The target is an HSF-type DNA-binding domain-containing protein from Camelineae.

Target sequence: MVHNFQRGLPSFYTRVYQIVDDPSLDSIVSWSGSNNGFIIWNVGEFCRKILPTSLEFGINFSKFYSRLSSHGFNRVKGPGKLQFQHEYFVRDRPELLRMMMAQVLTAKRNAKKAKAKARRDRVQVEGLLKHLQI

Starting nanobody, numbered sequentially like the target: QVQLVESGGGSAQPGGSLRLSCAVSGSLIILRPIGWFRQAPGKQRELVARIRVKDLSINYADSVKGRFTISRDNGWNTVYLQSNSLKPEDSAVYYCNVRAFDIDSGGVYDYWGQGTQVTVSS

Co-folded model of the target and the binder:
Amino acid sequence: MVHNFQRGLPSFYTRVYQIVDDPSLDSIVSWSGSNNGFIIWNVGEFCRKILPTSLEFGINFSKFYSRLSSHGFNRVKGPGKLQFQHEYFVRDRPELLRMMMAQVLTAKRNAKKAKAKARRDRVQVEGLLKHLQI
Amino acid sequence: QVQLVESGGGSAQPGGSLRLSCAVSGSLIILRPIGWFRQAPGKQRELVARIRVKDLSINYADSVKGRFTISRDNGWNTVYLQSNSLKPEDSAVYYCNVRAFDIDSGGVYDYWGQGTQVTVSS
């Protein structure tokens, strides 16, 4: 049993991949020309038809956008469209999603370490201030 | 964990209709044809209908053409088989099948459901 992965992480970007790769949705969302990104052509239709297909996408576009950012997608600026990219989100290379998964897990471990360090640092400073009687 | 769960089977009269559903769960990328197969007692499992992910092309067994329709929702969470004008010879256990990349294991596998019984009275 592969229990090391959080249930939401693989489901989010595998569902995004599946949606982007679906040719019937190309008028709403499709692969970009760079092969390592996608374009949302119609945000209204995306929210109405696509967001409800997975709980992992979030309840609105703001949540979906936040999920993309937290998974390391970058927005590519351009007129009249929303374009996103990630080095491991590549057309016809679904195996590269395992690299994205590894990056997300590493980022979570690093955030946990940073939070624990910050907590220890606060305790240490509080202790020092007590000894200085200020 | 990957699971395919068929539903919508049951009993029908000749000329009746049933809508079969296959719920697909797990972190999968469906890469190749997804389809419905059936197996009647004493017979080999046979293809009924399949749809290719990349171009949405559809193939039906000759015995069901014009009567059965395969479809799916956005995102391939559910695949359907609308089975119209049912005949006694359509009686079988119906299985859904996907061939997909499983991100957790890192491989490509065939996944089968447990099956749903369709019985058309004679």

Every structure and every effect on binding described here is a computational prediction, not a measurement.

## Variant 1

The binder takes four replacements: I to L at position 29 (CDR1), K to R at 54 (CDR2), and I to W at 103 and S to N at 105 (CDR3). On the target, I29 rests against T14, Y17 and P94, K54 forms salt bridges with D21 and D92, I103 contacts T14, L97 and R98, and S105 grazes R98.

The prediction is much looser binding than the starting design's. No reliable pose emerges, though tryptophan may be too bulky for position 103.

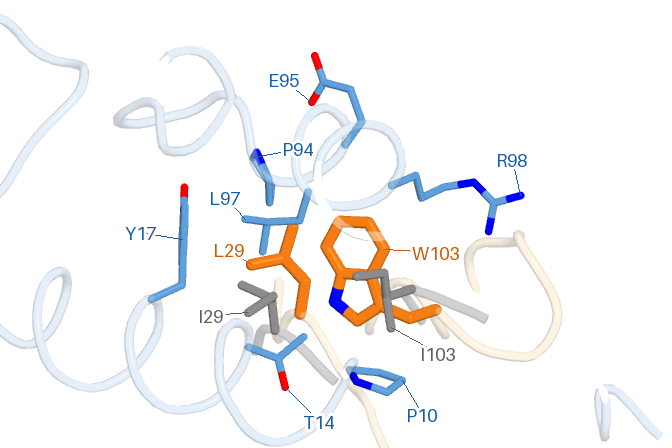
I to W at 103 and I to L at 29, overlaid on the starting pose near target T14 and L97, with old side chains gray, new ones orange and target residues blue. Dashes in these pictures mark polar contacts in a single prediction; some don't hold up in repeat predictions, and the text doesn't count them.

## Variant 2

In CDR3, I becomes V at position 103 and D becomes W at 104. Both old residues hydrogen-bond through the backbone to target R98.

This yields a binder predicted to grip far more firmly, and it becomes the incumbent. Both bonds persist and binder S105 adds another, while V103 and W104 each reach target P10 and M101. The pair probably helps by covering more nonpolar surface.

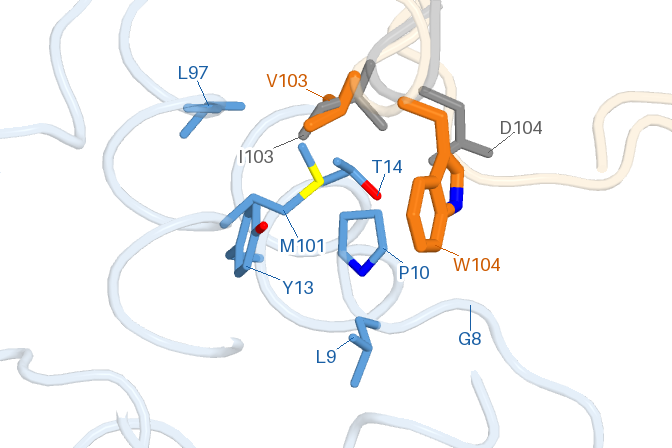
I to V at 103 and D to W at 104, near target P10, L97 and M101.

## Variant 3

CDR3 changes from F to Y at position 101 and G to D at 106. F101 lies against target P94, E95 and R98, the last of which G106 only brushes.

Predicted binding is sharply down, and the incumbent stays. Both replacements add polarity, but without a dependable pose the cause is unclear.

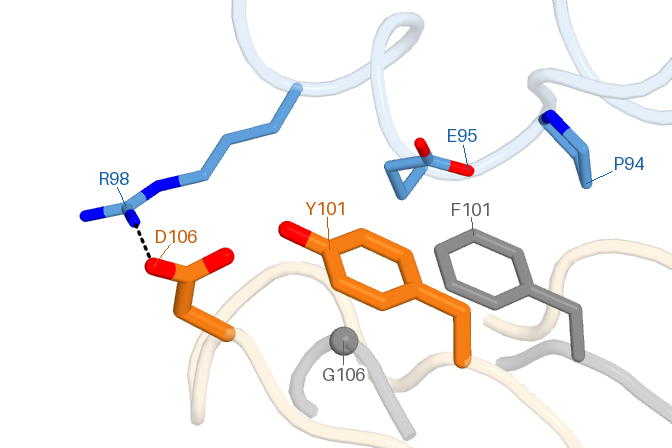
F to Y at 101 and G to D at 106, near target P94, E95 and R98.

## Variant 4

F to Y at position 101 returns, with I to T at 30 (CDR1), D to E at 55 (CDR2) and V to L at 103. I30 contacts target Q18, D55 skims P23, and V103 nestles among P10, T14, L97, R98 and M101.

The variant's modelled binding falls far short of the incumbent's. Its placement is uncertain, and no single replacement can be blamed.

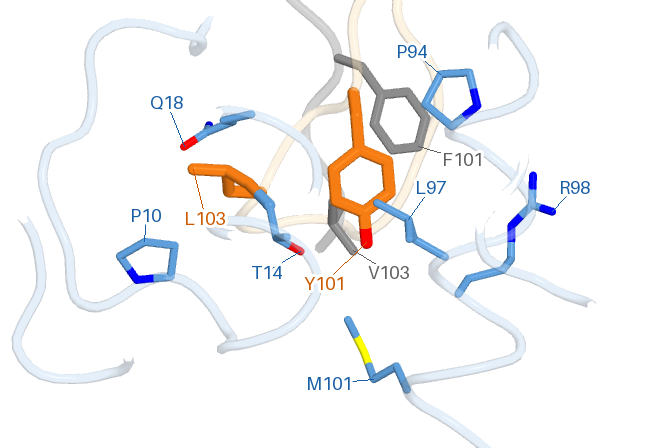
V to L at 103 and F to Y at 101, near target P94, L97 and R98.

## Variant 5

K to R at position 54 accompanies G to D at 106. K54 pairs with target D21 and D92, and G106 hardly meets R98.

Binding is predicted to be much looser, with no settled pose. Charge does not explain this, since both new side chains complement their target neighbors.

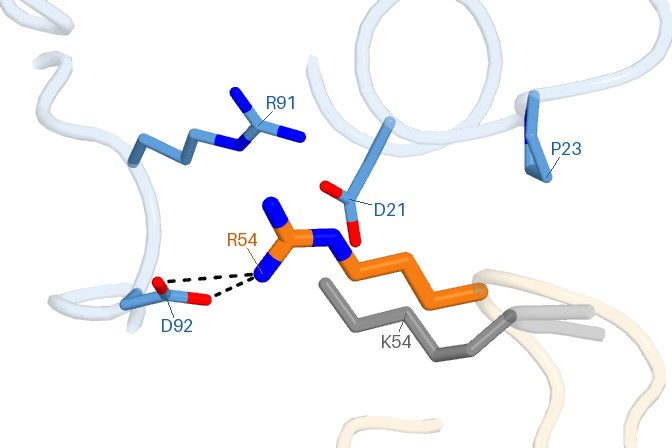
K to R at 54, near target D21 and D92.

## Variant 6

The replacements are I to S at position 29, K to R at 54, S to A at 57 (CDR2) and V to I at 103. I29 contacts target T14, Y17 and L97, while S57 has no lasting partner. K54 holds its two aspartates, and V103 sits by target L97.

The expected grip is far weaker than the incumbent's. No trustworthy pose results, but serine at 29 plausibly forfeits nonpolar packing.

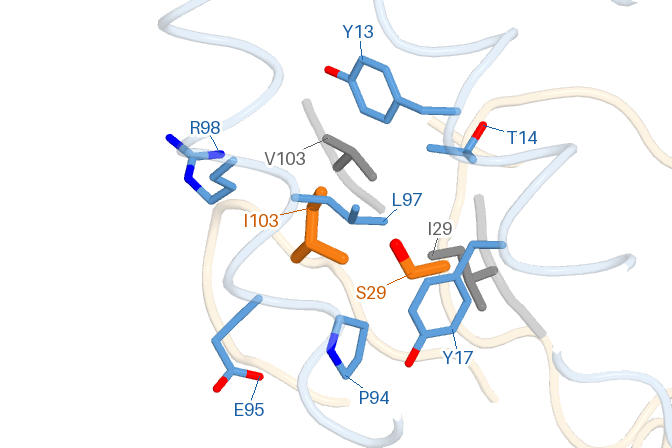
V to I at 103 and I to S at 29, overlaid on the incumbent's pose near target T14, Y17 and L97.

## Variant 7

V to T at position 53 (CDR2) joins K to R at 54, F to Y at 101 and G to D at 106. V53 grazes target P23, K54 bridges D21 and D92, F101 covers P94, E95 and R98, and G106 brushes R98.

Predicted binding is up, making this the incumbent. R54 keeps both salt bridges, Y101 retains target P94 and E95, D106 settles against R98, and T53 lightly touches Q18 and D21 through P23. In CDR1, L28 gains target L9, S11 and Y13 as S27 and I29 lose contacts.

Three of these replacements appeared in variants 3 and 5, so their effect evidently depends on the combination. T53 is the newcomer, but it is never tested alone.

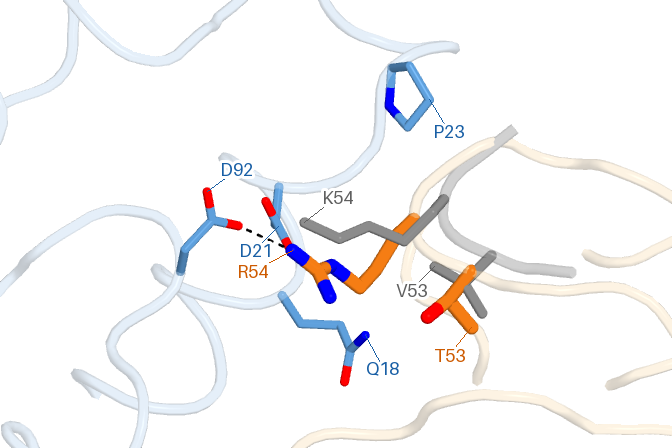
K to R at 54 and V to T at 53, near target D21, P23 and D92.

## Variant 8

R becomes H at position 54, and S becomes Y at 105. R54 bridges target D21 and D92, whereas S105 barely reaches R98.

Modelled binding trails the incumbent's badly, and the pose is unresolved. Histidine, shorter and mostly neutral, probably cannot sustain both salt bridges.

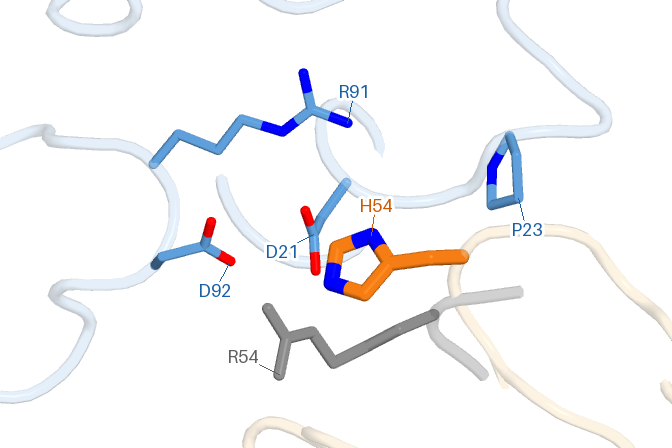
R to H at 54, near target D21 and D92.

## Variant 9

D changes to G at both position 55 and position 102 (CDR3). These aspartates only skim target P23 and Q6, respectively.

The prediction is much looser binding, without a credible pose. Such faint contacts do not explain the loss, though glycine may make the loops too flexible.

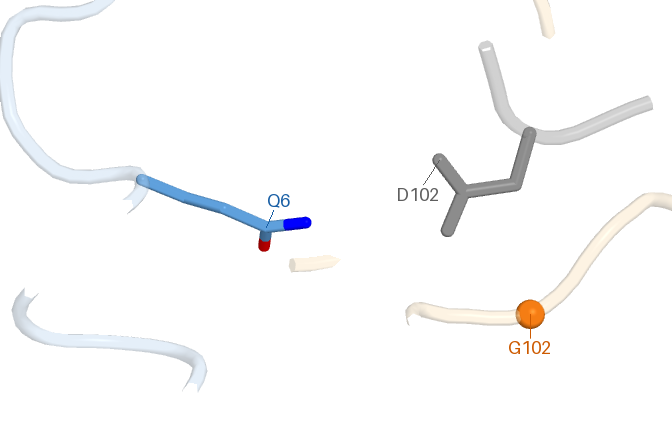
D to G at 102, overlaid on the incumbent's pose near target Q6.

## Variant 10

The replacements are L to Y at position 28 (CDR1) and R to E at 54. L28 contacts target L9 and Y13 and makes a backbone hydrogen bond to S11. R54 pairs with D21 and D92.

This binder is expected to grip far less firmly and finds no clear pose. Glutamate would likely be repelled by the two target aspartates.

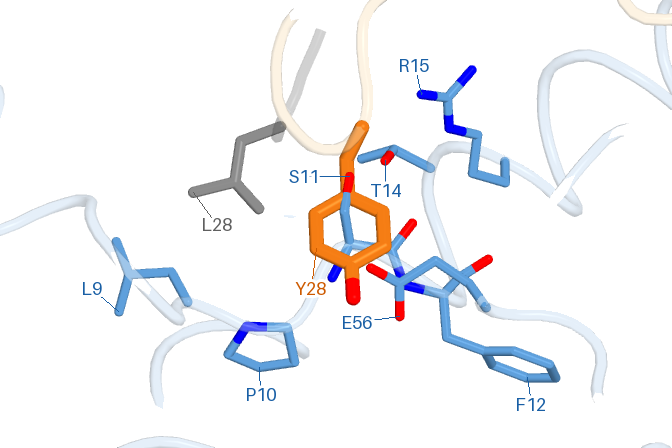
L to Y at 28, overlaid on the incumbent's pose near target L9 and S11.

## Variant 11

L becomes N at position 31 (CDR1), and D becomes S at 102. L31 leans on target Q18 and hydrogen-bonds to it through the backbone, while D102 grazes Q6.

Computed binding is steeply down, with no reliable placement. Asparagine may not reproduce leucine's packing, although position 102 could also contribute.

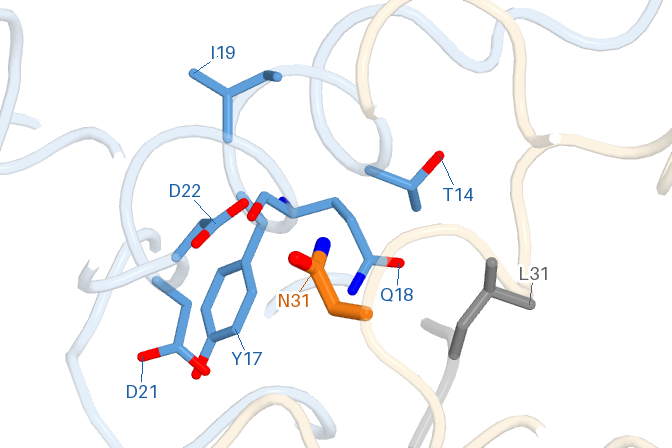
L to N at 31, overlaid on the incumbent's pose near target Q18.

## Variant 12

I to V at position 29 accompanies V to L at 103. I29 now only brushes target T14 and Q18. V103 contacts L97 and R98, with a backbone hydrogen bond to the latter.

The variant's predicted binding outperforms the incumbent's, and it takes over. V29 remains peripheral, while L103 keeps valine's contacts and adds target T14. Leucine's longer reach may account for the gain, even though binder W104 loses its bond to R98.

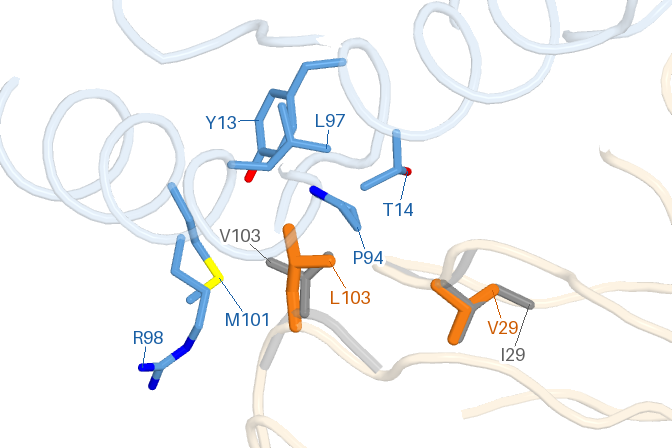
V to L at 103 and I to V at 29, near target T14, L97 and R98.

## Variant 13

CDR1 takes S to R at position 27 and L to I at 28, and CDR3 takes L to V at 103 and D to E at 106. S27 skims target S11, L28 contacts Y13 and M101, L103 spans T14, L97 and R98, and D106 now forms a salt bridge with R98.

Binding is predicted to be much looser, and the pose shifts. R27 meets target S11 and E106 keeps the bridge, but I28 merely grazes T14, and V103 trades T14 for M101. Binder I30 loses target T14 and Y17, and L31 loses its bond to Q18. New contacts from V29 and I30 apparently do not compensate.

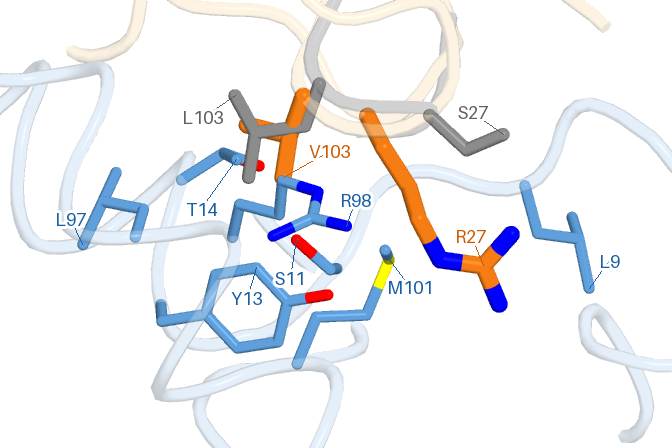
L to V at 103 and S to R at 27, near target S11, T14 and L97.

## Variant 14

CDR1 changes from G to K at position 26, L to D at 28 and R to I at 32, alongside Y to K at 101. G26 has no steady partner, L28 contacts target Y13 and M101, R32 bridges to D21, and Y101 covers P94 and E95.

The modelled grip is weaker than the incumbent's. K26 gains a backbone hydrogen bond to target R15 but brings like charges together. D28 contacts only P10, K101 keeps only E95, and neither I32 nor R54 bridges to D21. Lost packing and lost charge pairing probably both matter.

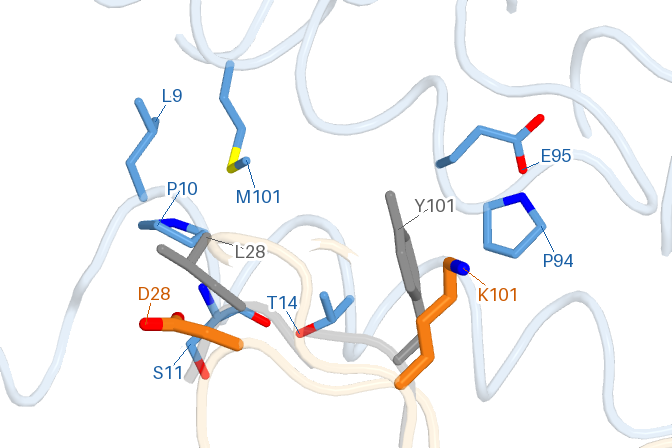
L to D at 28 and Y to K at 101, near target P10, P94 and E95.

## Variant 15

L becomes Y at position 31, and D becomes G at 106. L31 holds target Q18, and D106 pairs with R98.

Predicted binding is far down, and the pose is indeterminate. Glycine cannot form the salt bridge, and tyrosine may crowd Q18.

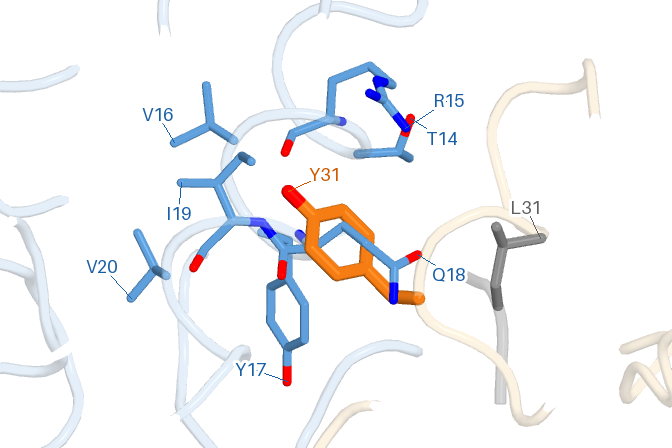
L to Y at 31, overlaid on the incumbent's pose near target Q18.

## Variant 16

The replacements are L to R at position 28, L to M at 31, W to V at 104 and D to Y at 106. On the target, L28 contacts Y13 and M101, L31 holds Q18, W104 covers M101, and D106 bridges to R98.

Computed binding greatly underperforms the incumbent's, with no dependable pose. Disturbing both M101 contacts while removing a salt bridge is a plausible cause.

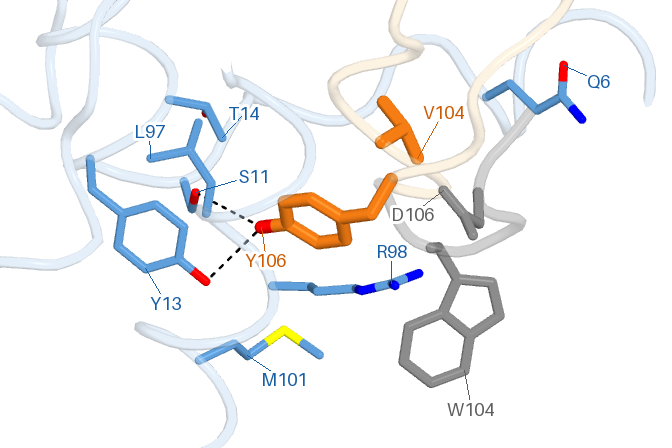
D to Y at 106 and W to V at 104, near target R98 and M101.

## Variant 17

L to Y at position 31 now accompanies L to V at 103. L31 rests on target Q18, and L103 on T14, L97 and R98.

The prediction is again much looser binding and an uncertain pose. Valine served at 103 in earlier incumbents, so suspicion falls more on the tyrosine shared with variant 15.

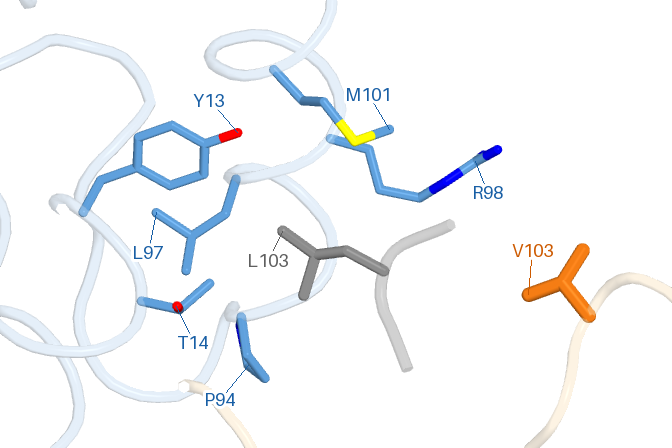
L to V at 103, overlaid on the incumbent's pose near target T14, L97 and R98.

## Variant 18

G becomes D at position 26, and R becomes S at 54. G26 makes no lasting contact, while R54 engages target D21 and D92.

The expected grip is far weaker, with no convincing pose. Serine lacks the charge and reach for those salt bridges, which probably explains much of the loss.

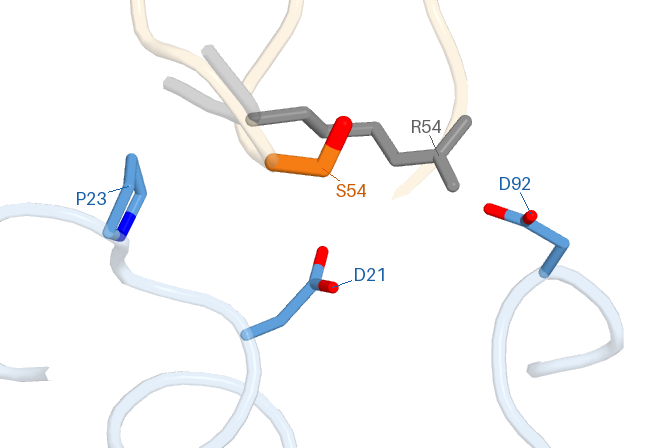
R to S at 54, near target D21 and D92.

## What the target wants

The best design is variant 12, predicted to bind far better than the start and with a confidently modelled interface. It carries the replacements V29, T53, R54, Y101, L103, W104 and D106.

Final sequence: QVQLVESGGGSAQPGGSLRLSCAVSGSLVILRPIGWFRQAPGKQRELVARIRTRDLSINYADSVKGRFTISRDNGWNTVYLQSNSLKPEDSAVYYCNVRAYDLWSDGVYDYWGQGTQVTVSS

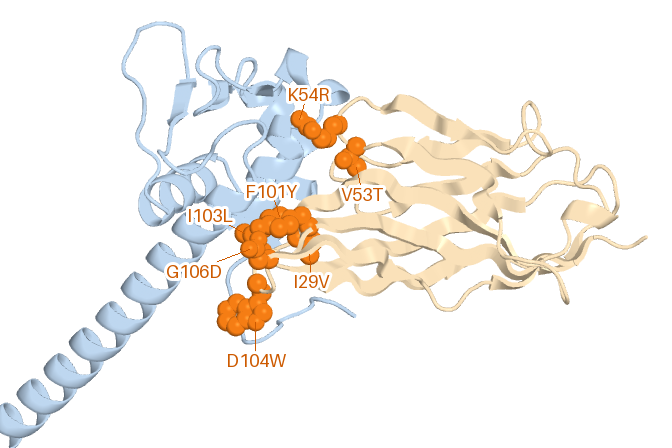
The final complex, with the target pale blue, the binder pale orange and side chains that differ from the start as orange spheres.

The predictions favor nonpolar side chains from CDR1 and CDR3. Binder L28 and W104 share target M101, with L28 also meeting Y13, and I30 covers T14, Y17 and L97. Position 103 suits a medium aliphatic residue against target T14, L97 and R98, and position 101 an aromatic ring over P94 and E95. Leucine is favored at 31, against target Q18.

They also favor complementary charges: binder R32 for target D21, a long basic residue at 54 for D21 and D92, and aspartate at 106 for R98. The unchanged L56 contacts target P23 and S24, while framework residues R72, G75, W76 and N77 supply polar contacts with R15, D22, S24 and T53.

The predictions discourage removing the positive charge at binder position 54, replacing the leucines at 28 and 31, putting glycine at 55 and 102, and placing tryptophan at 103. Each warning rests on combined replacements, and a replacement that fares poorly in one combination can still belong to a better design in another.